# Design review: a minibinder against a phage tail protein

The starting design was a 66-residue helical minibinder, modelled with its second helix lying across helices and adjoining loops of a phage tail protein.

Target sequence, possibly one domain of the protein: MELKQVDYPRGNEKVIAGHKLVFAPLPLGAIEKYQDQLSSASVPITTIIDVAHISLKRNYPDIQREFIADEILDMANMEEVLGLIINSSGLTHNGEKTGEQSGE

Starting binder: NSNMTETERERDEAYRAAQIALREHDRLKREAARASGEEREELELEAFMYLLLKNIDMMEYRRLSA

Modelled complex:
């Protein structure tokens, strides 16, 4: 899949499944919508895919949910990816210039 | 046995990260209790984010514990 990135990507950058991806902070609406699932002791796999799609779509507008589900996430990396998304979720560090600004 | 230690190291790191996130959550909840208005809302949101991180680290810990 060819991924076009926006001009000013924001969030944590990491190589996941061989893809260099920038995981944007979740908008507050997504936190509100998924807060029960995200605060569960075991976050449902469908929720992980959904929030990863929301995060990546902010930096890669054409990214498909199926690509994330089939090519990016797996059982070995899903906690790391969810952590990248949550840790970058617009707490002051990512929104100002920190977290990933140094190019990881 | 050193060969099984990669998974055990990752497991122990996840547990430690969960402990750190939980301590940050508790600290921020105490600060929020003494705040009001927008400051309180920001502190409670940040505390919630650390609770989510703790849960994620615990998911990883359980997976790596077999």
């Amino acid at each position: 899949m060819e991924l076009k990135q926006v001009d000013y990507p924001r969030g944590n950058e990491k190589v996941i499944a061989g893809h260099k991806l920038v995981f944007a902070p979740l908008p507050l609406g997504a936190i509100e919508k998924y807060q029960d699932q995200l605060s569960s002791a075991s976050v449902p796999i469908t929720t992980i895919i959904d929030v990863a799609h929301i995060s990546l779509k902010r930096n890669y507008p054409d990214i498909q949910r199926e690509f994330i589900a089939d090519e990016i996430l797996d059982m070995a990396n899903m906690e790391e990816v969810l952590g990248l998304i949550i840790n970058s979720s617009g707490l002051t560090h990512n929104g100002e210039k920190t977290g990933e600004q140094s190019g990881e | 046995n050193s060969n099984m230690t990669e998974t055990e190291r990752e497991r122990d790191e996840a547990y430690r990260a969960a402990q750190i996130a939980l301590r940050e959550h508790d600290r921020l909840k105490r600060e929020a209790a003494r705040a009001s208005g927008e400051e309180r809302e920001e502190l409670e949101l940040e505390a919630f984010m650390y609770l989510l991180l703790k849960n994620i680290d615990m998911m990883e810990y359980r997976r790596l514990s077999a």

Binder residues F48, M49, L52, L53 and I56 covered a largely nonpolar patch that included target I31, L38, L82 and I86. Binder N55, R62 and R63 hydrogen-bonded to the target backbone, and R63 also formed a salt bridge with target E79.

All structures here were computed, and every gain, loss or tie was an estimate rather than a measurement. Each trial made a swap in the binder and was compared with the parent sequence, meaning the best design up to that point.

## 1. L52V

Binder L52, in the middle of the interface, rested against target L38, S39 and I86. The calculation favored valine, and L52V entered the parent sequence. V52 kept target L38 and I86 but released S39, while binder N55 gained contact with target A41. A shorter nonpolar side chain may have fitted this space more comfortably.

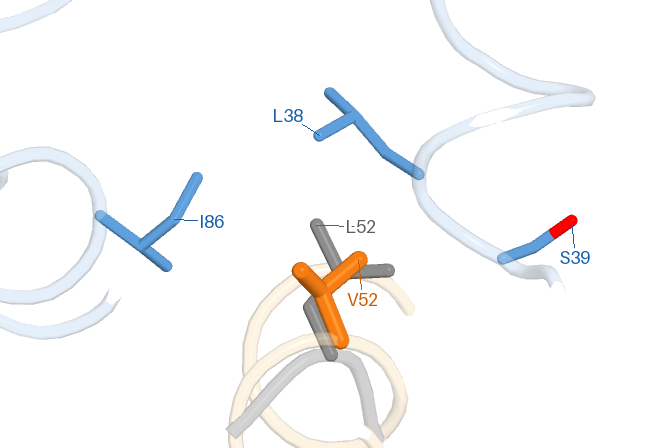
L52V with target L38, S39 and I86, showing the old side chain in gray, the new one in orange and target residues in blue. Only one of the repeated predictions is pictured each time, with dashes for its possible hydrogen bonds; the description keeps to bonds found in a majority of the models.

## 2. I56E

Glutamate replaced binder I56, which lay against target E79 and L82. This swap was strongly disfavored, and no reliable bound arrangement emerged. A carboxylate here probably suffered both repulsion from target E79 and the cost of shedding water beside L82.

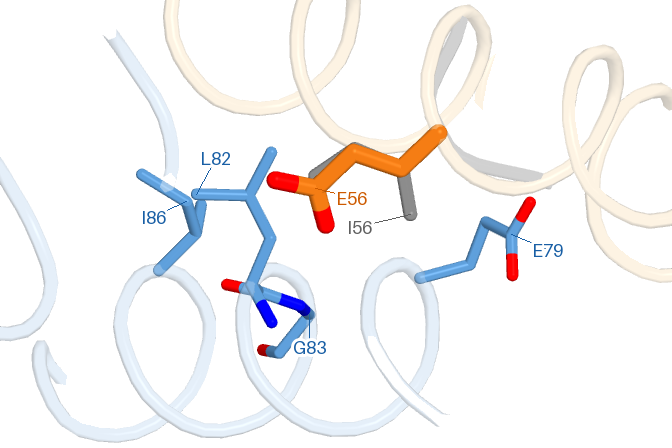
I56E laid onto the parent's pose, with target E79, L82, G83 and I86.

## 3. L51I

Binder L51, on the second helix but without steady target contact, became isoleucine. The calculation disfavored the change. I51 made no steady contact either, while binder N55 lost target A41 and binder R63 lost its hydrogen bond to target M75. Branching close to the backbone may have disturbed the helix, though the contacts gave no firm explanation.

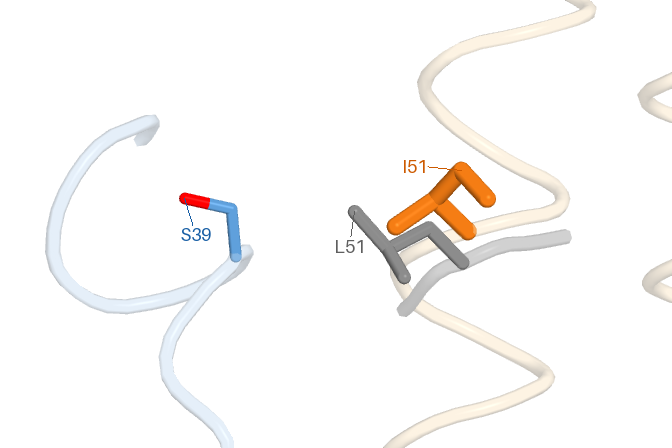
L51I with target S39.

## 4. F48T

Threonine took the place of binder F48, whose ring sat against target I31, Q35 and S39. The variant was heavily disfavored. It could not be placed on the target with confidence, plausibly because a small polar side chain could not cover the helical surface under the ring.

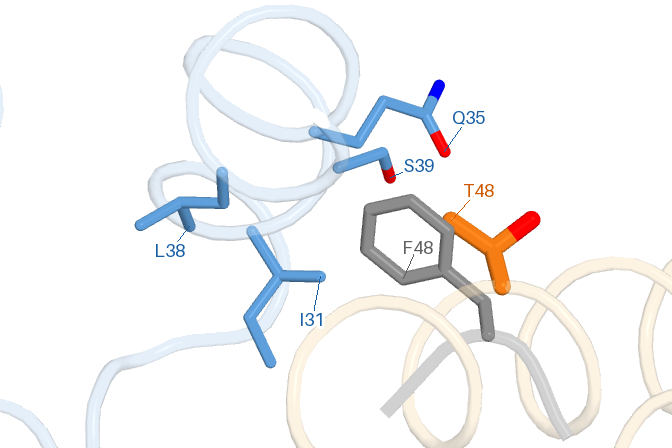
F48T with target I31, Q35, L38 and S39.

## 5. E60D

Binder E60, which touched target E79, was shortened to aspartate. The calculation disfavored this swap. D60 sat close to the like charge of target E79, the binder shifted, and its R63 lost the backbone hydrogen bonds to target M75 and A76. The shorter acid probably had less freedom to turn its charge away.

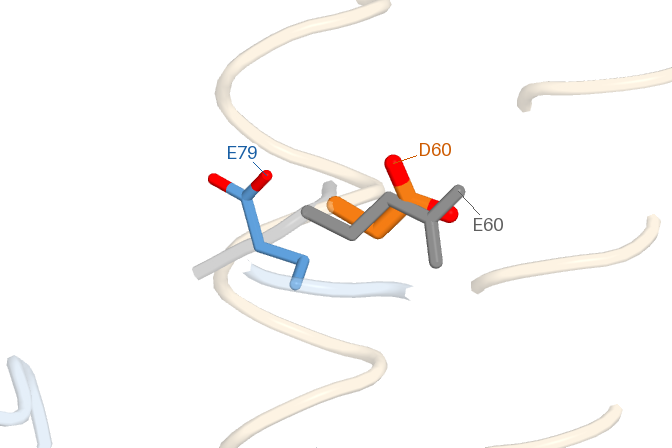
E60D with target E79.

## 6. F48H

This trial put histidine at binder F48, the ring contacting target I31, Q35 and S39. It was strongly disfavored, and the calculation found no dependable placement. A ring alone was apparently insufficient, histidine being smaller and more polar than phenylalanine.

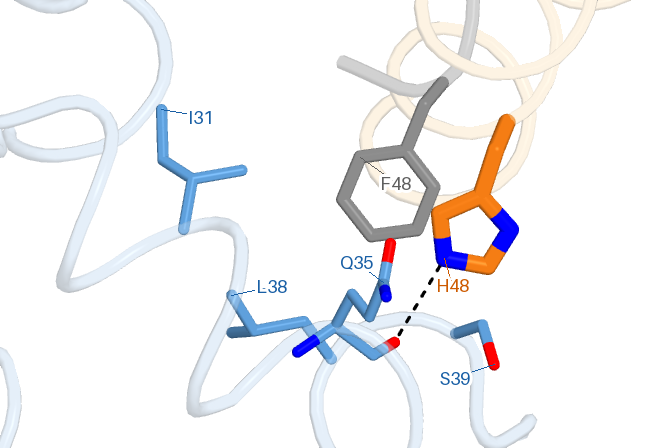
F48H with target I31, Q35, L38 and S39.

## 7. L43F

Binder L43, early in the second helix and without lasting target contact, became phenylalanine. The calculation was essentially indifferent, so leucine stayed. F43 did not engage the target either, suggesting that added nonpolar bulk had nothing to cover here.

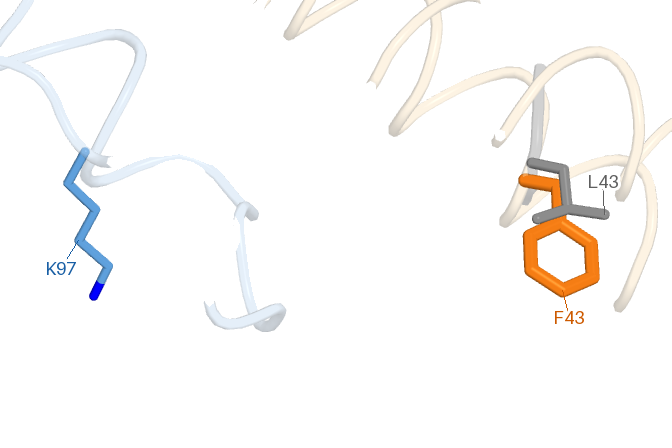
L43F with target K97.

## 8. E60S

Serine replaced binder E60, removing the acid that leaned on target E79. The result was about level with the parent sequence and was not kept. S60 only grazed target E79, and binder R63 lost its hydrogen bonds to target M75 and A76. Relief of repulsion may have offset the lost contacts. E60D had lost the same bonds, which pointed to its charge as the likelier liability.

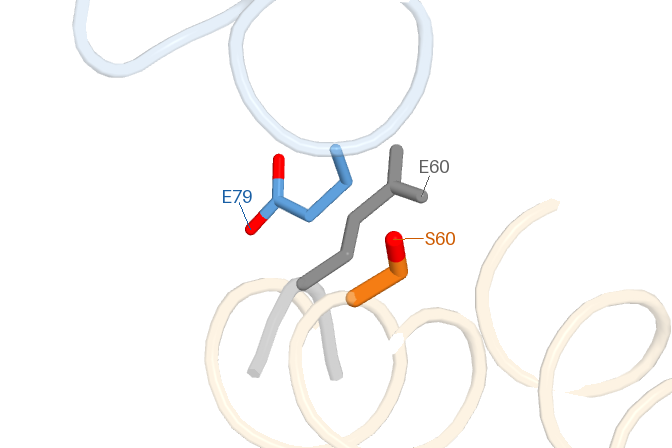
E60S with target E79.

## 9. F48S

Binder F48, seated on target I31, Q35 and S39, was changed to serine. The calculation disfavored this by a wide margin and left the binding geometry uncertain. As with threonine, the loss of a broad nonpolar surface was the likely cause.

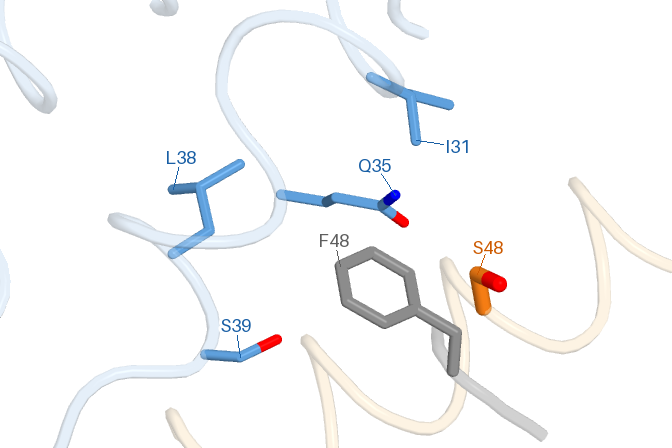
F48S with target I31, Q35, L38 and S39.

## 10. R63F

Phenylalanine replaced binder R63, which hydrogen-bonded to the loop backbone at target M75 and A76 and paired with target E79. The swap was strongly disfavored. F63 rested on target M75 but could supply neither the hydrogen bonds nor the salt bridge. The binder also shifted, bringing its D57 near the like charge of target E79. Arginine had probably held this end of the helix in register.

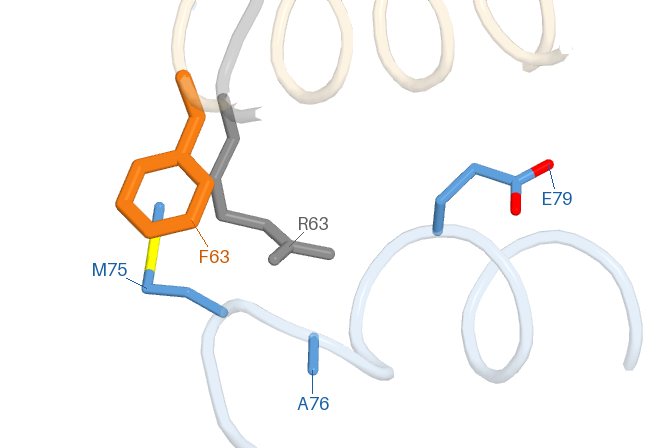
R63F with target M75, A76 and E79.

## 11. L53A

Binder L53, in contact with target I86 and L91, was trimmed to alanine. The calculation heavily disfavored the variant. A53 had no steady contact with the target, so leucine's reach was probably needed to cover these nonpolar residues.

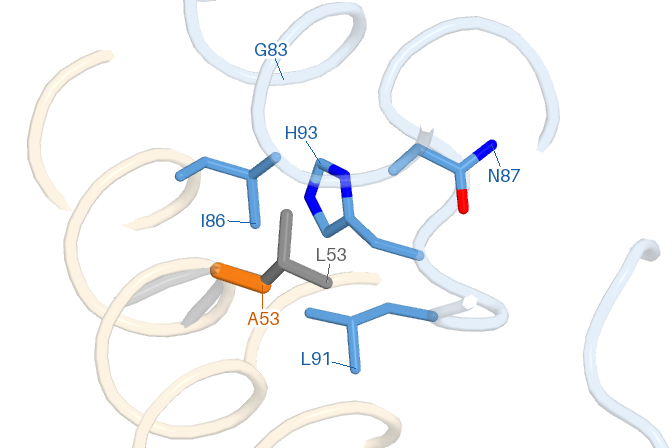
L53A with target G83, I86, N87, L91 and H93.

## 12. E60K

Lysine reversed the charge of binder E60, next to target E79. This swap was favored and joined L52V in the parent sequence. K60 lay against target E79, although no salt bridge was seen. Charge complementarity fitted the series best, since a shorter acid had done worse, a neutral residue about the same and a base better.

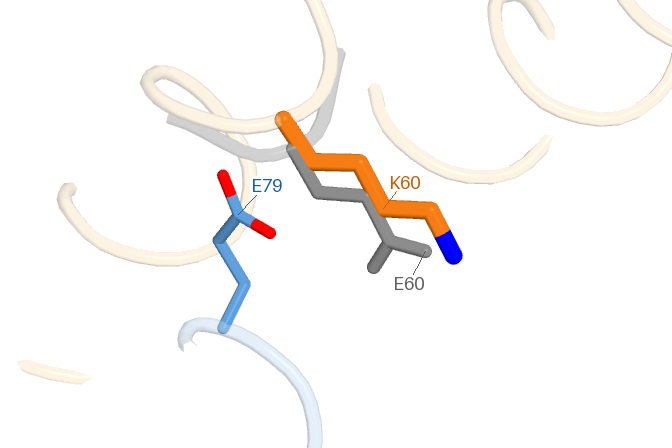
E60K with target E79.

## 13. L45R

Binder L45, which touched target I31 at one end of the interface, became arginine. The calculation disfavored it. R45 lost that contact and merely brushed target L28, suggesting that this nonpolar edge suited leucine better than a long, charged side chain.

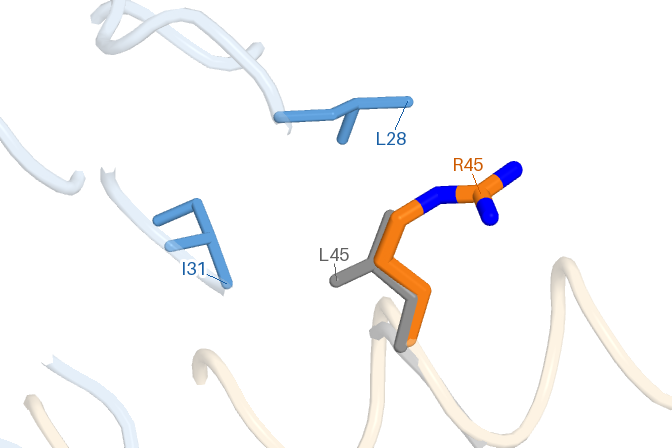
L45R with target L28 and I31.

## 14. I56A

Binder I56, lying against target E79 and L82, was trimmed to alanine. The calculation favored the swap, and it was carried into the parent sequence. A56 kept target L82, and new contacts appeared between binder F48 and target L38, binder L51 and target S39, and binder V52 and target L82. Less bulk probably let the helix settle closer. By that reading, I56E had suffered from what glutamate brought rather than from the loss of isoleucine.

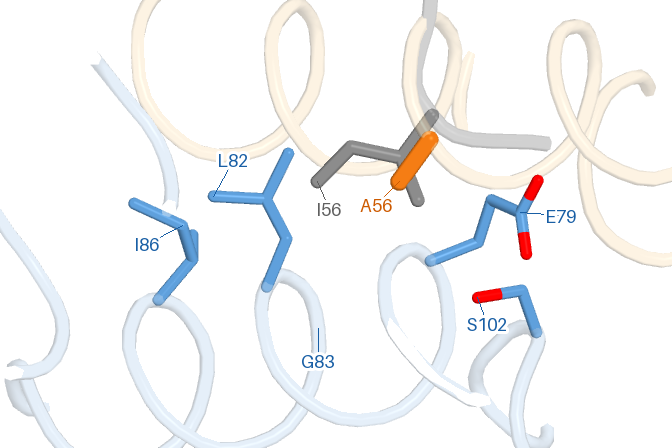
I56A with target E79, L82, G83, I86 and S102.

## 15. F48Y

Tyrosine added a hydroxyl to binder F48, which by now touched target I31, Q35, L38 and S39. The change was strongly disfavored. Y48 hydrogen-bonded to the backbone of target Q35 and still touched Q35 and S39, but lost I31 and L38. Binder L51, V52 and N55 also lost contacts. Accommodating the hydroxyl seemingly drew the ring off its nonpolar partners, at a cost the new bond did not repay.

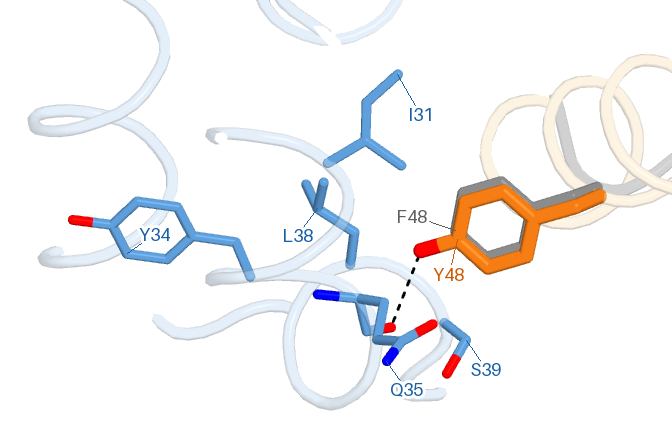
F48Y with target I31, Y34, Q35, L38 and S39.

## 16. R27Y

Binder R27, on the first helix and in glancing contact with target N94, became tyrosine. The calculation showed no clear preference, and arginine remained. Y27 made no lasting contact, so the position was probably too peripheral to matter much.

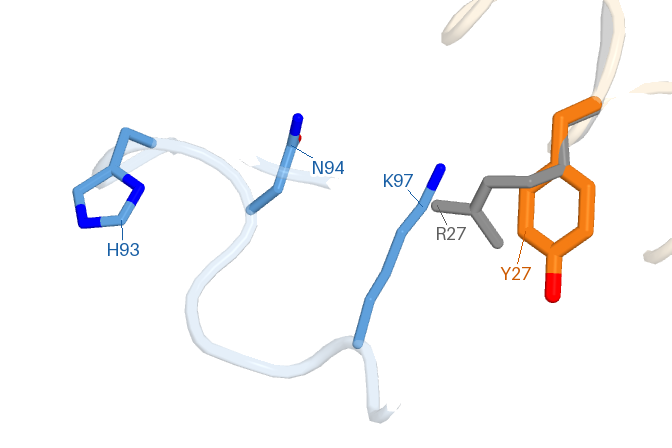
R27Y with target H93, N94 and K97.

## 17. V52L

Binder V52, now against target L38, L82 and I86, was returned to leucine. The reversal was disfavored, and valine stayed. L52 regained target S39 but lost L82, while binder L45, F48 and L51 lost target I31, L38 and S39, respectively. The longer side chain likely propped the helix away from the target, consistent with the first trial.

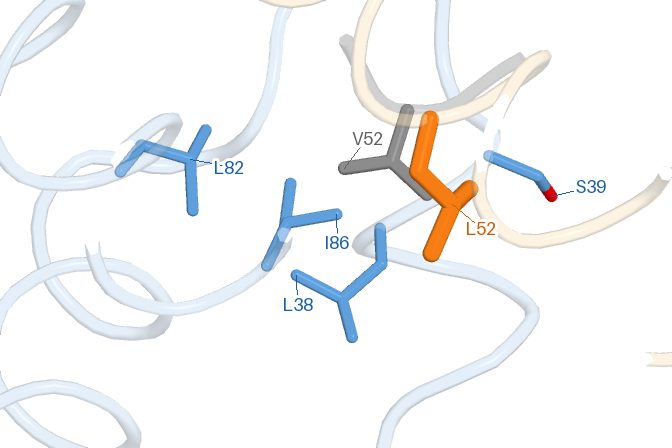
V52L with target L38, S39, L82 and I86.

## The resulting design and the target's preferences

The best design was L52V+I56A+E60K. The calculation favored it by a large margin over the start, and its interface was predicted with confidence.

Final binder: NSNMTETERERDEAYRAAQIALREHDRLKREAARASGEEREELELEAFMYLVLKNADMMKYRRLSA

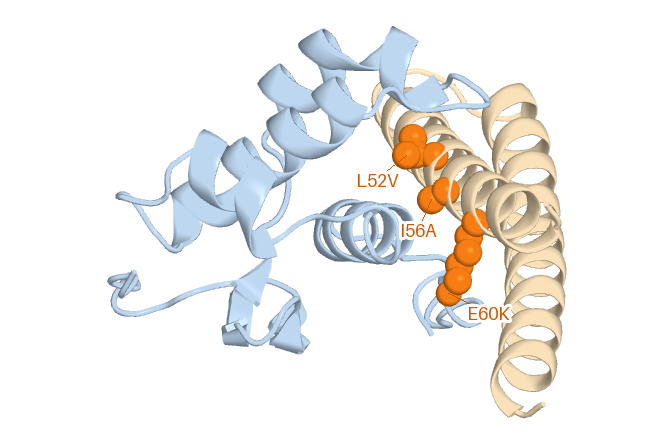
The whole final complex, with the target in pale blue, the binder in pale orange and the side chains of L52V+I56A+E60K as orange spheres.

The predictions favored a helix with large nonpolar side chains beside smaller central ones. Binder position 48 needed phenylalanine against target I31 and L38, with every tested replacement strongly disfavored. Position 53 needed leucine's reach toward target I86 and L91, and leucine also suited position 45. Valine at binder position 52 and alanine at 56 appeared to let those neighbors sit closer.

At the polar end, the predictions favored positive charge near target E79, from lysine at binder position 60 and arginine at 63, the latter also bonding to the target's loop backbone. Binder M49 and M59 added packing, and N55 and R62 added hydrogen bonds, but their importance went untested.

Swaps at binder positions 27 and 43 offered no predicted gain. The choices to avoid were acids at 56 or 60, smaller or more polar residues at 48, alanine at 53, extra bulk at 52 or 56, arginine at 45, isoleucine at 51 and a nonpolar ring in place of R63.